The surface this antibody Fv covers on its target, a bacterial DUF1064 domain-containing protein, is made mostly of strands, with neighbouring loops and the end of a helix. It mixes hydrophobic side chains with polar and charged ones.

Target: MQIPKGWQTQSKPVARSRQSKYKNKTIECDGLKFDSVKEARRYRELKILERAGEIRELQTQYVFVLAESVRFSNEPRKKPALRYVADFVYIKNGCQVVEDVKSKISRSLAEYRIKKHLMMSVHGIEILEV

Starting binder: VH: QVQLQESGPGLVKPSETLSLTCTVSGFSVSSFSSHWVRQAPGKGLEWLGVIFPVGKTHYNTPFTSRLTISVDTSKNQFSLKLSSVTAADTAVYYCAREYYQYLDHWGQGTLVTVSS VL: EIVLTQSPDFQSVTPKEKVTITCRASQSVGQGLHWYQQKPDQSPKLLIKHVSQLDSGIPSRFSGSGSGTDFTLTINSLEAEDAATYYCQQGLSLLSTFGQGTKLEIK

Co-folded model of the target and the binder:
Amino acid sequence: MQIPKGWQTQSKPVARSRQSKYKNKTIECDGLKFDSVKEARRYRELKILERAGEIRELQTQYVFVLAESVRFSNEPRKKPALRYVADFVYIKNGCQVVEDVKSKISRSLAEYRIKKHLMMSVHGIEILEV
Amino acid sequence: QVQLQESGPGLVKPSETLSLTCTVSGFSVSSFSSHWVRQAPGKGLEWLGVIFPVGKTHYNTPFTSRLTISVDTSKNQFSLKLSSVTAADTAVYYCAREYYQYLDHWGQGTLVTVSS
Amino acid sequence: EIVLTQSPDFQSVTPKEKVTITCRASQSVGQGLHWYQQKPDQSPKLLIKHVSQLDSGIPSRFSGSGSGTDFTLTINSLEAEDAATYYCQQGLSLLSTFGQGTKLEIK
């Protein structure tokens, strides 16, 4: 059994910019960056399950397009495609699973709720919230 | 074991509607997105469209006015109708299952010839 | 529409040579770039998924790499059975697309 070597905690959230004051601690594992300790813990759990054969084809930070890019008539640039980035995707019991590790506050944010709605209405995918 | 099999007439007259059915086993059409892809003789693969588990469809742009993809969950089948066909629609037609934006299982393909 | 352009269209190769096939996307497809092998008179077969992950049962001489818009399929030591047409496909967009194909023949 091999334990991921990229695991580490950022011990010092940077208070040098407004954005760094509001971000969770960044965690690295297997060369991947995670937005929270909870997300990194879930990744390790899923890797164990993958090694045990209970899930397959684990992917992280997987992108779904919800709407293609558009150009509004009086704007100089196209608006980029609307996207949802899933924390984890994998196969369990022959079924696709899309997983999002969200806090209770993050789940209530309008942006997430809109993207969750579009994941169902566009892709027919119900997000598993852990 | 996942299996998909195309069926339908191999010959269709110009201006008529090409109609194909994909019968699947080893999974439910209500649980996976299902695709149609075609290949004209000697040419490359051309994606036609997809039907999602909830019944929503997306069609390749040139086909939006002529193509209908539908699902029959009670028979575990999904279907293709392409109206107003011409000789340019002569091709091998494949059905395929999507997992994670890739097509992991394909049918054997069925040749449809559009000819008088 | 995301256009995928493969290069080359055709290549005649000697066994045991290293073969490289490229796929360029007209806009970023993230990790949603996949490769298929199609032998004459057969259905396409999934070869590589999500840029670099070999599908089950695919020989290790096949590999994939790339990011953003530029992707590569590599066959490190070509075998006679690898004579086929290879396609890249993007599934990120709601409208999936295939590259035009690259045909490999054995000299």

Every structure and binding outcome here is a computed prediction, and none comes from an experiment. HC and LC mark the binder's heavy and light chains, and residues without a chain label belong to the target. Numbering runs sequentially along each chain. Each variant is compared with the baseline, the best design so far.

## Variant 1: LC K49→S

Q: LC K49, in the framework, forms a salt bridge with target E57. What happens with serine there?

A: The variant comes out behind in the prediction. Its pose is too uncertain to read contacts from, but losing the charge that pairs with E57 is a likely cause.

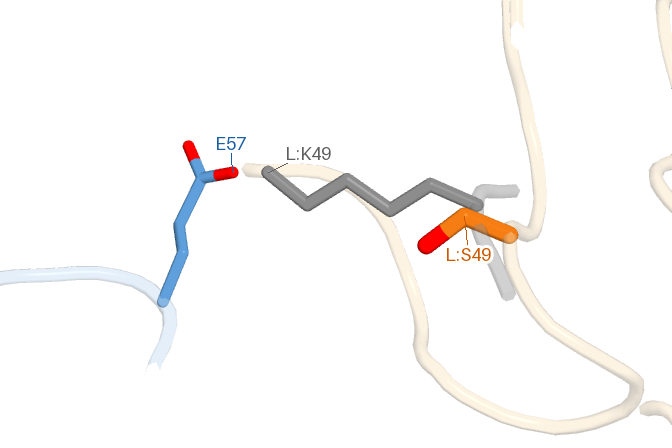
LC K49→S beside target E57, with the old side chain gray, the new one orange and the target's residues blue. The close-ups each come from a single predicted structure, whose polar contacts are dashed; only those that persist from model to model count as bonds in the text.

## Variant 2: LC H50→A

Q: LC H50 in CDR-L2 rests against target Y62. Does trimming it to alanine matter?

A: The prediction stays about level. Alanine makes no lasting contact, and HC Y102 loses its hydrogen bond to E57, so neither interaction seems decisive here.

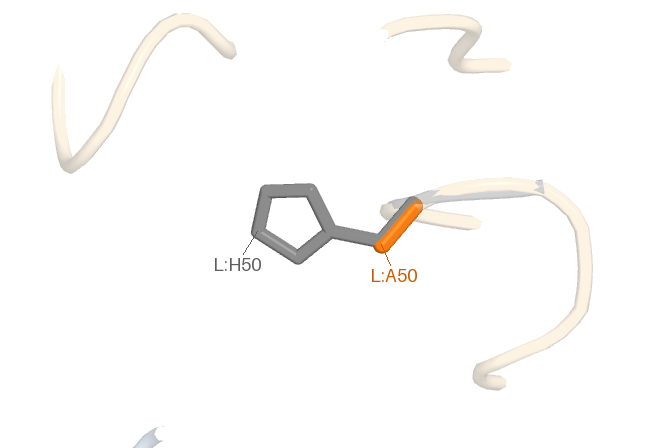
LC H50→A, with the old binder laid onto the new pose and no target residue near enough to draw.

## Variant 3: LC K49→R

Q: What if arginine replaces LC K49, the salt-bridge partner of E57?

A: It roughly ties with the baseline. Arginine forms the same bridge, suggesting that either long, positive side chain serves.

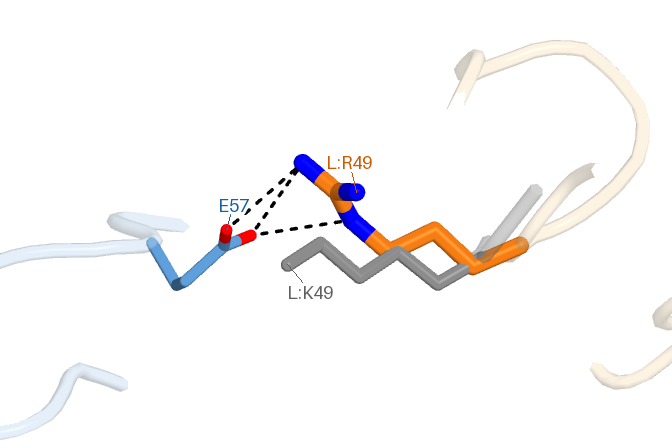
LC K49→R beside target E57.

## Variant 4: LC Q31→L

Q: LC Q31 in CDR-L1 has no stable contact with the target. How does leucine fare?

A: About the same. Leucine meets P4 and LC H50 gains a hydrogen bond to Y62, while HC Y99 loses one to the I91 backbone. These changes may cancel out.

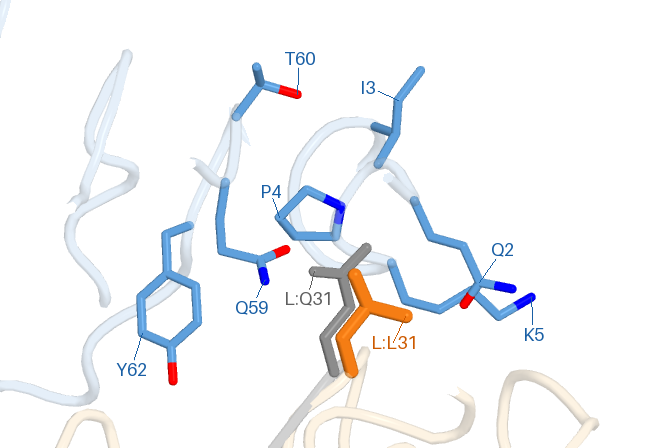
LC Q31→L with target residues including P4, Q59 and Y62.

## Variant 5: HC S31→L

Q: HC S31 in CDR-H1 only grazes Q96. What does a larger, oily leucine do?

A: The prediction hardly moves. Leucine also just grazes Q96, probably too peripheral to matter. Elsewhere, LC H50 bonds to Y62 and LC L94 reaches V65, while HC Y99 loses its bond to the I91 backbone.

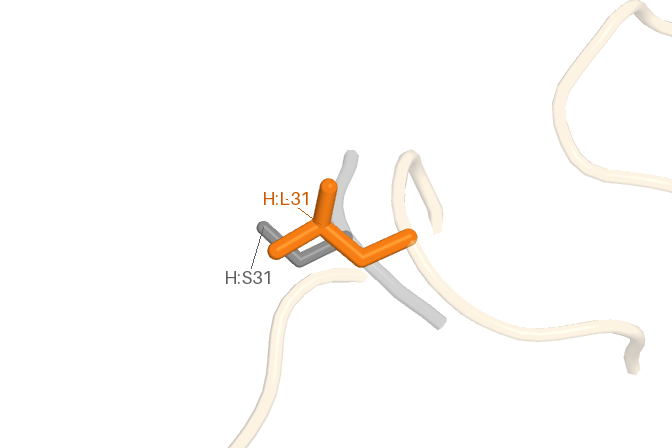
HC S31→L, with no target residue close enough to show.

## Variant 6: HC Y99→I

Q: HC Y99 in CDR-H3 lies against E57, I91 and Q96 and hydrogen-bonds to the backbone of Y90 and I91. What follows a swap to isoleucine?

A: This variant comes out ahead in the prediction and becomes the baseline. Isoleucine keeps the packing with I91 and Q96 without the hydrogen bonds. The pose shifts, and LC H50 gains a bond to Y62. A compact side chain may let the binder settle more comfortably.

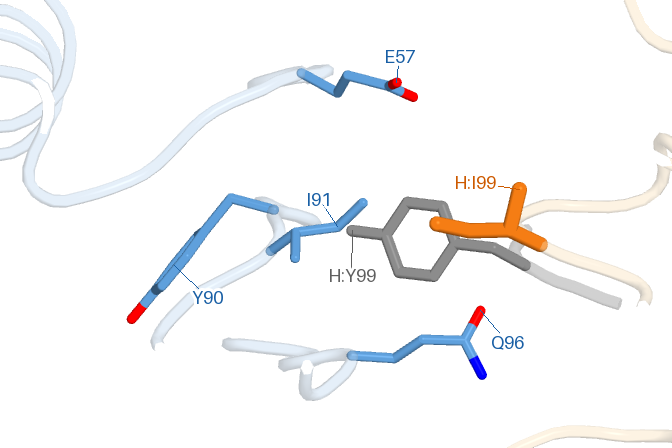
HC Y99→I among target E57, Y90, I91 and Q96.

## Variant 7: HC F52→W

Q: HC F52 in CDR-H2 covers the target's helix residues V122 and H123. How does tryptophan compare?

A: The prediction puts it behind. Tryptophan touches the same pair, but LC L94 loses contact with V122. The larger ring may fit this spot less well.

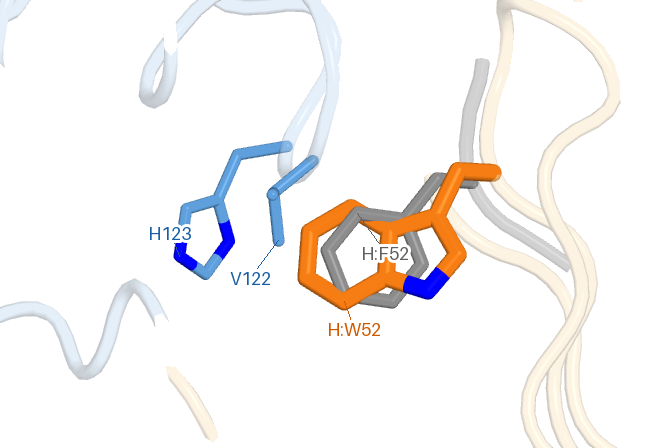
HC F52→W against target V122 and H123.

## Variant 8: LC S28→Y

Q: LC S28 in CDR-L1 brushes R83. What does tyrosine change?

A: Little, as the variant finishes level. The ring does lie against R83, but that added contact brings no evident advantage.

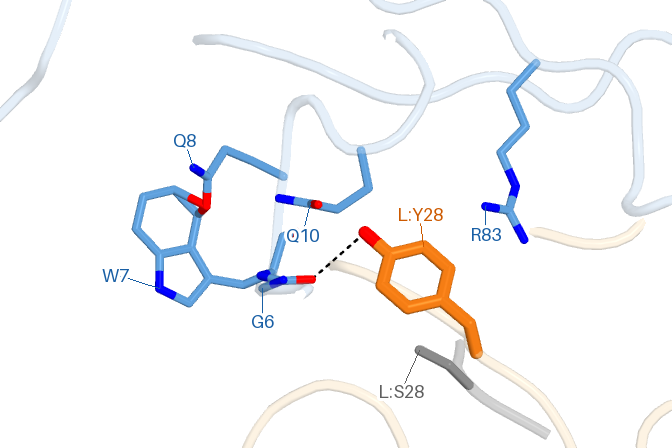
LC S28→Y with target residues including W7, Q8 and R83.

## Variant 9: LC K49→H

Q: LC K49 still pairs with E57 in this baseline. What is the effect of histidine?

A: Histidine comes out behind, only skimming E57 and Q59. Shorter and usually uncharged, it is probably a poor substitute for a salt-bridging lysine.

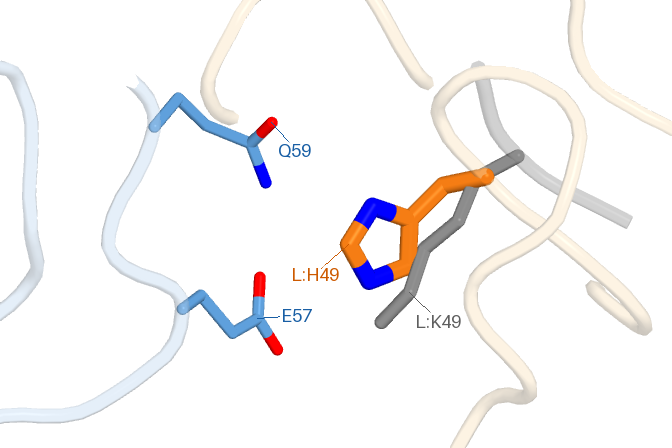
LC K49→H near target E57 and Q59.

## Variant 10: HC F32→V

Q: HC F32 in CDR-H1 sits on G94 and Q96. Where does valine leave the design?

A: Roughly even with the baseline. The pose shifts, valine scarcely reaches Q96, and HC I99 loses its packing on I91. The contacts do not explain why this costs so little.

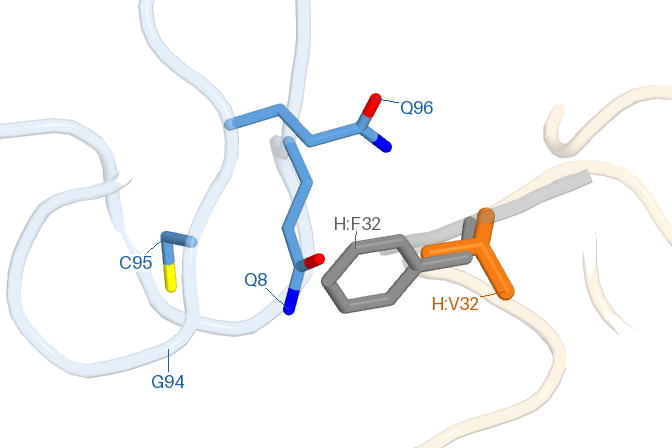
HC F32→V with target Q8, G94, C95 and Q96.

## Variant 11: LC K49→N

Q: Suppose polar, neutral asparagine takes the place of LC K49 opposite E57. What results?

A: The design falls behind in the prediction. Asparagine holds no steady contact, and HC Y100 loses a backbone hydrogen bond to Q96. All four swaps at this site fit a need for both reach and positive charge.

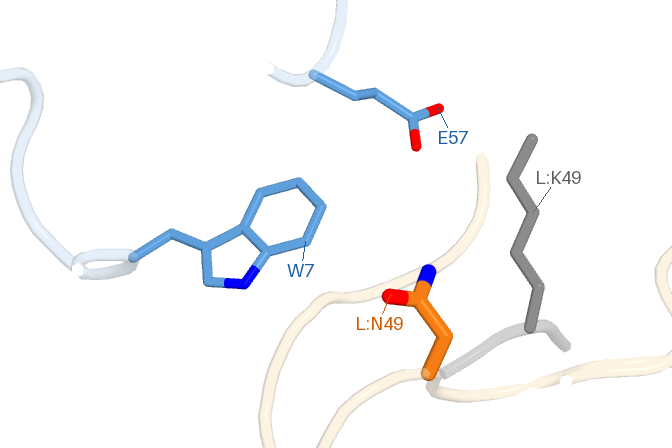
LC K49→N with target W7 and E57.

## Variant 12: LC G30→Y

Q: LC G30 in CDR-L1 has no side chain and no consistent target contact. What happens with tyrosine?

A: It comes out far ahead in the prediction and joins HC I99 in the baseline. Tyrosine packs against V63 and R83 and hydrogen-bonds to R83. As the pose shifts, HC Y100 reaches F64, and LC Q31 meets Y62 and bonds to the V63 backbone. The ring likely fills unused space and draws the loop onto the strand.

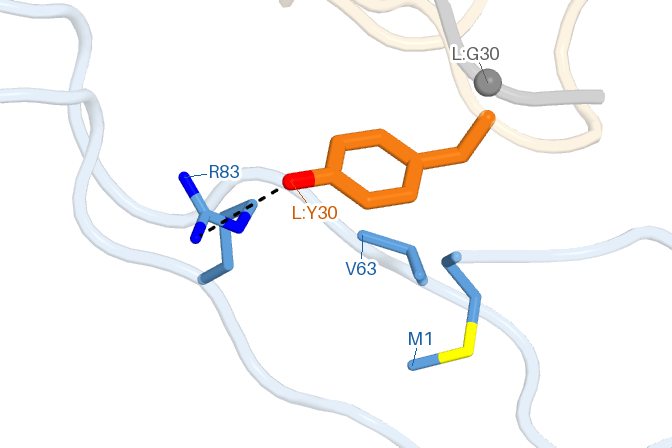
LC G30→Y with target M1, V63 and R83.

## Variant 13: HC F52→W

Q: In the shifted pose, HC F52 still covers V122 and H123. How does tryptophan do on this baseline?

A: Again it lands behind. It touches the same two residues, so the extra bulk apparently buys nothing, though the contacts do not reveal the penalty's source.

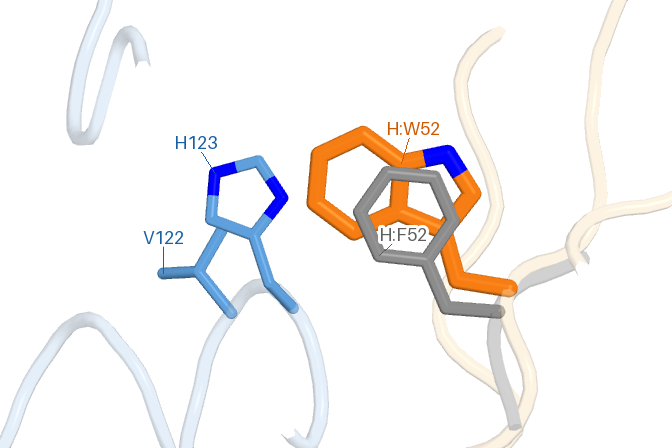
HC F52→W beside target V122 and H123.

## Variant 14: HC Y100→L

Q: HC Y100 in CDR-H3 contacts Y62, F64, V89, Y90, I91 and Q96. Its backbone hydrogen-bonds to Y62 and Q96, and its side chain to the backbone of Y90 and V97. What does leucine do here?

A: Leucine comes out ahead and is carried into the baseline. It keeps both bonds from its own backbone and nestles against V89, I91 and Q96, although HC I99 loses contact with Q96. A smaller aliphatic group may suit this largely hydrophobic patch better than a ring with a hydroxyl to accommodate.

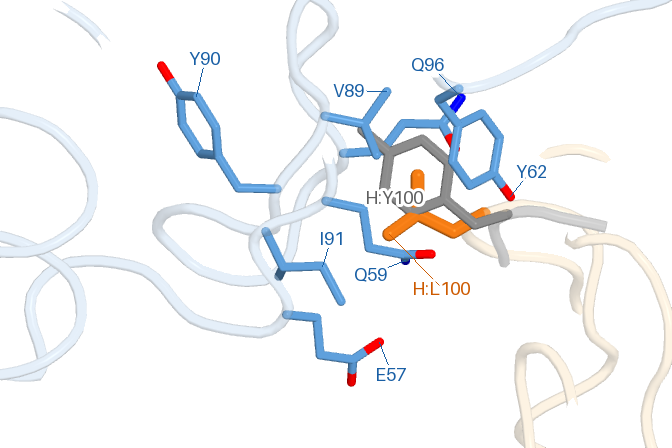
HC Y100→L among target residues including Y62, V89, I91 and Q96.

## Variant 15: HC P53→I

Q: HC P53 in CDR-H2 lightly touches H123. Does isoleucine make a difference?

A: The prediction is essentially unchanged. Isoleucine only brushes H123 and G124, probably too lightly to count, while HC I99 picks up C95.

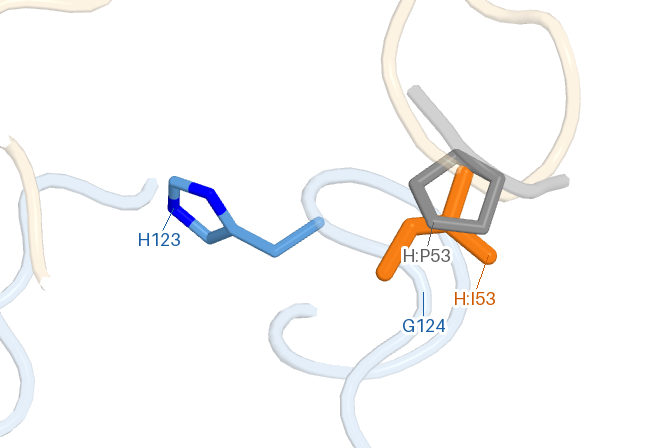
HC P53→I near target H123 and G124.

## Variant 16: LC Q53→K

Q: LC Q53 in CDR-L2 now makes only glancing contact with E57. What comes of a lysine there?

A: A near tie. Lysine finds no steady partner, perhaps because LC K49 already engages E57.

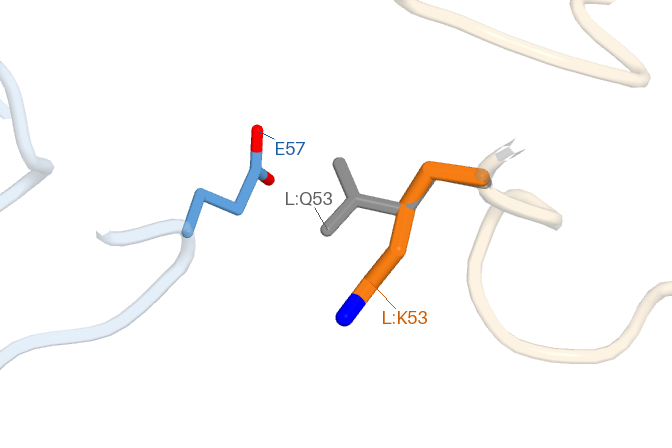
LC Q53→K near target E57.

## Variant 17: LC L94→F

Q: LC L94 in CDR-L3 leans on V122, and its backbone hydrogen-bonds to E68. How does phenylalanine fare?

A: It comes out level with the baseline. The ring touches V65, L66, A67, E68 and V122, the backbone bond persists, and HC L100 gains contact with Y62. Why the wider footprint adds no advantage is unclear from the contacts.

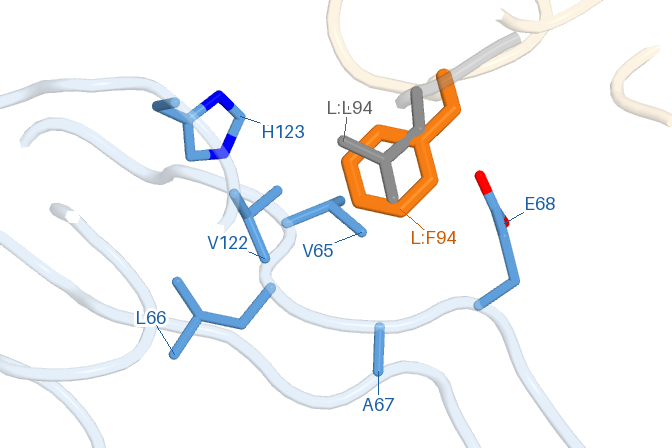
LC L94→F with target V65, L66, A67, E68, V122 and H123.

## The overall best design

The best design carries HC Y99→I, LC G30→Y and HC Y100→L. It comes out far ahead of the start in the prediction, with a confidently modelled interface.

Final binder: VH: QVQLQESGPGLVKPSETLSLTCTVSGFSVSSFSSHWVRQAPGKGLEWLGVIFPVGKTHYNTPFTSRLTISVDTSKNQFSLKLSSVTAADTAVYYCAREILQYLDHWGQGTLVTVSS VL: EIVLTQSPDFQSVTPKEKVTITCRASQSVYQGLHWYQQKPDQSPKLLIKHVSQLDSGIPSRFSGSGSGTDFTLTINSLEAEDAATYYCQQGLSLLSTFGQGTKLEIK

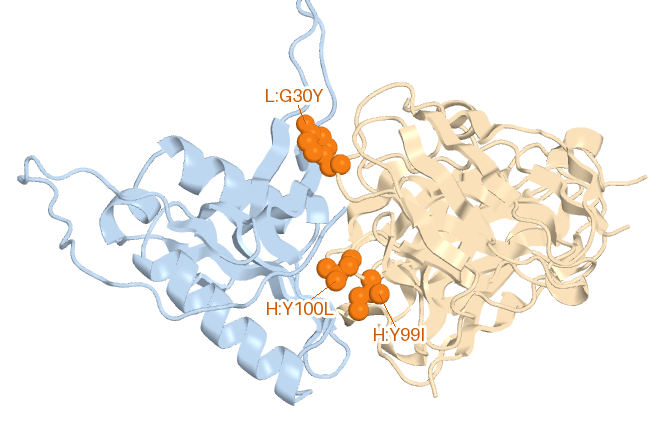
The whole final complex, with the target pale blue, the binder pale orange and the side chains that differ from the start as orange spheres.

## What this target wants

The predictions favor compact hydrophobic side chains in CDR-H3, with HC I99 on I91 and HC L100 on V89, I91 and Q96. Both outdo tyrosines that make more contacts. In CDR-L1, they favor tyrosine at LC 30, against V63 and R83. At LC 49 they favor lysine or arginine to bridge to E57, and at HC 52 phenylalanine over V122 and H123.

Around these positions, the final model has HC Q101 and LC H50 hydrogen-bonding to Y62, and LC S93 and the LC L94 backbone to E68, though the variants do not establish that these bonds are needed.

The swaps to avoid, by these predictions, are shorter, uncharged residues at LC 49 and tryptophan at HC 52. Extra bulk at LC 28, LC 94, HC 31 or HC 53 is tolerated but brings no predicted gain.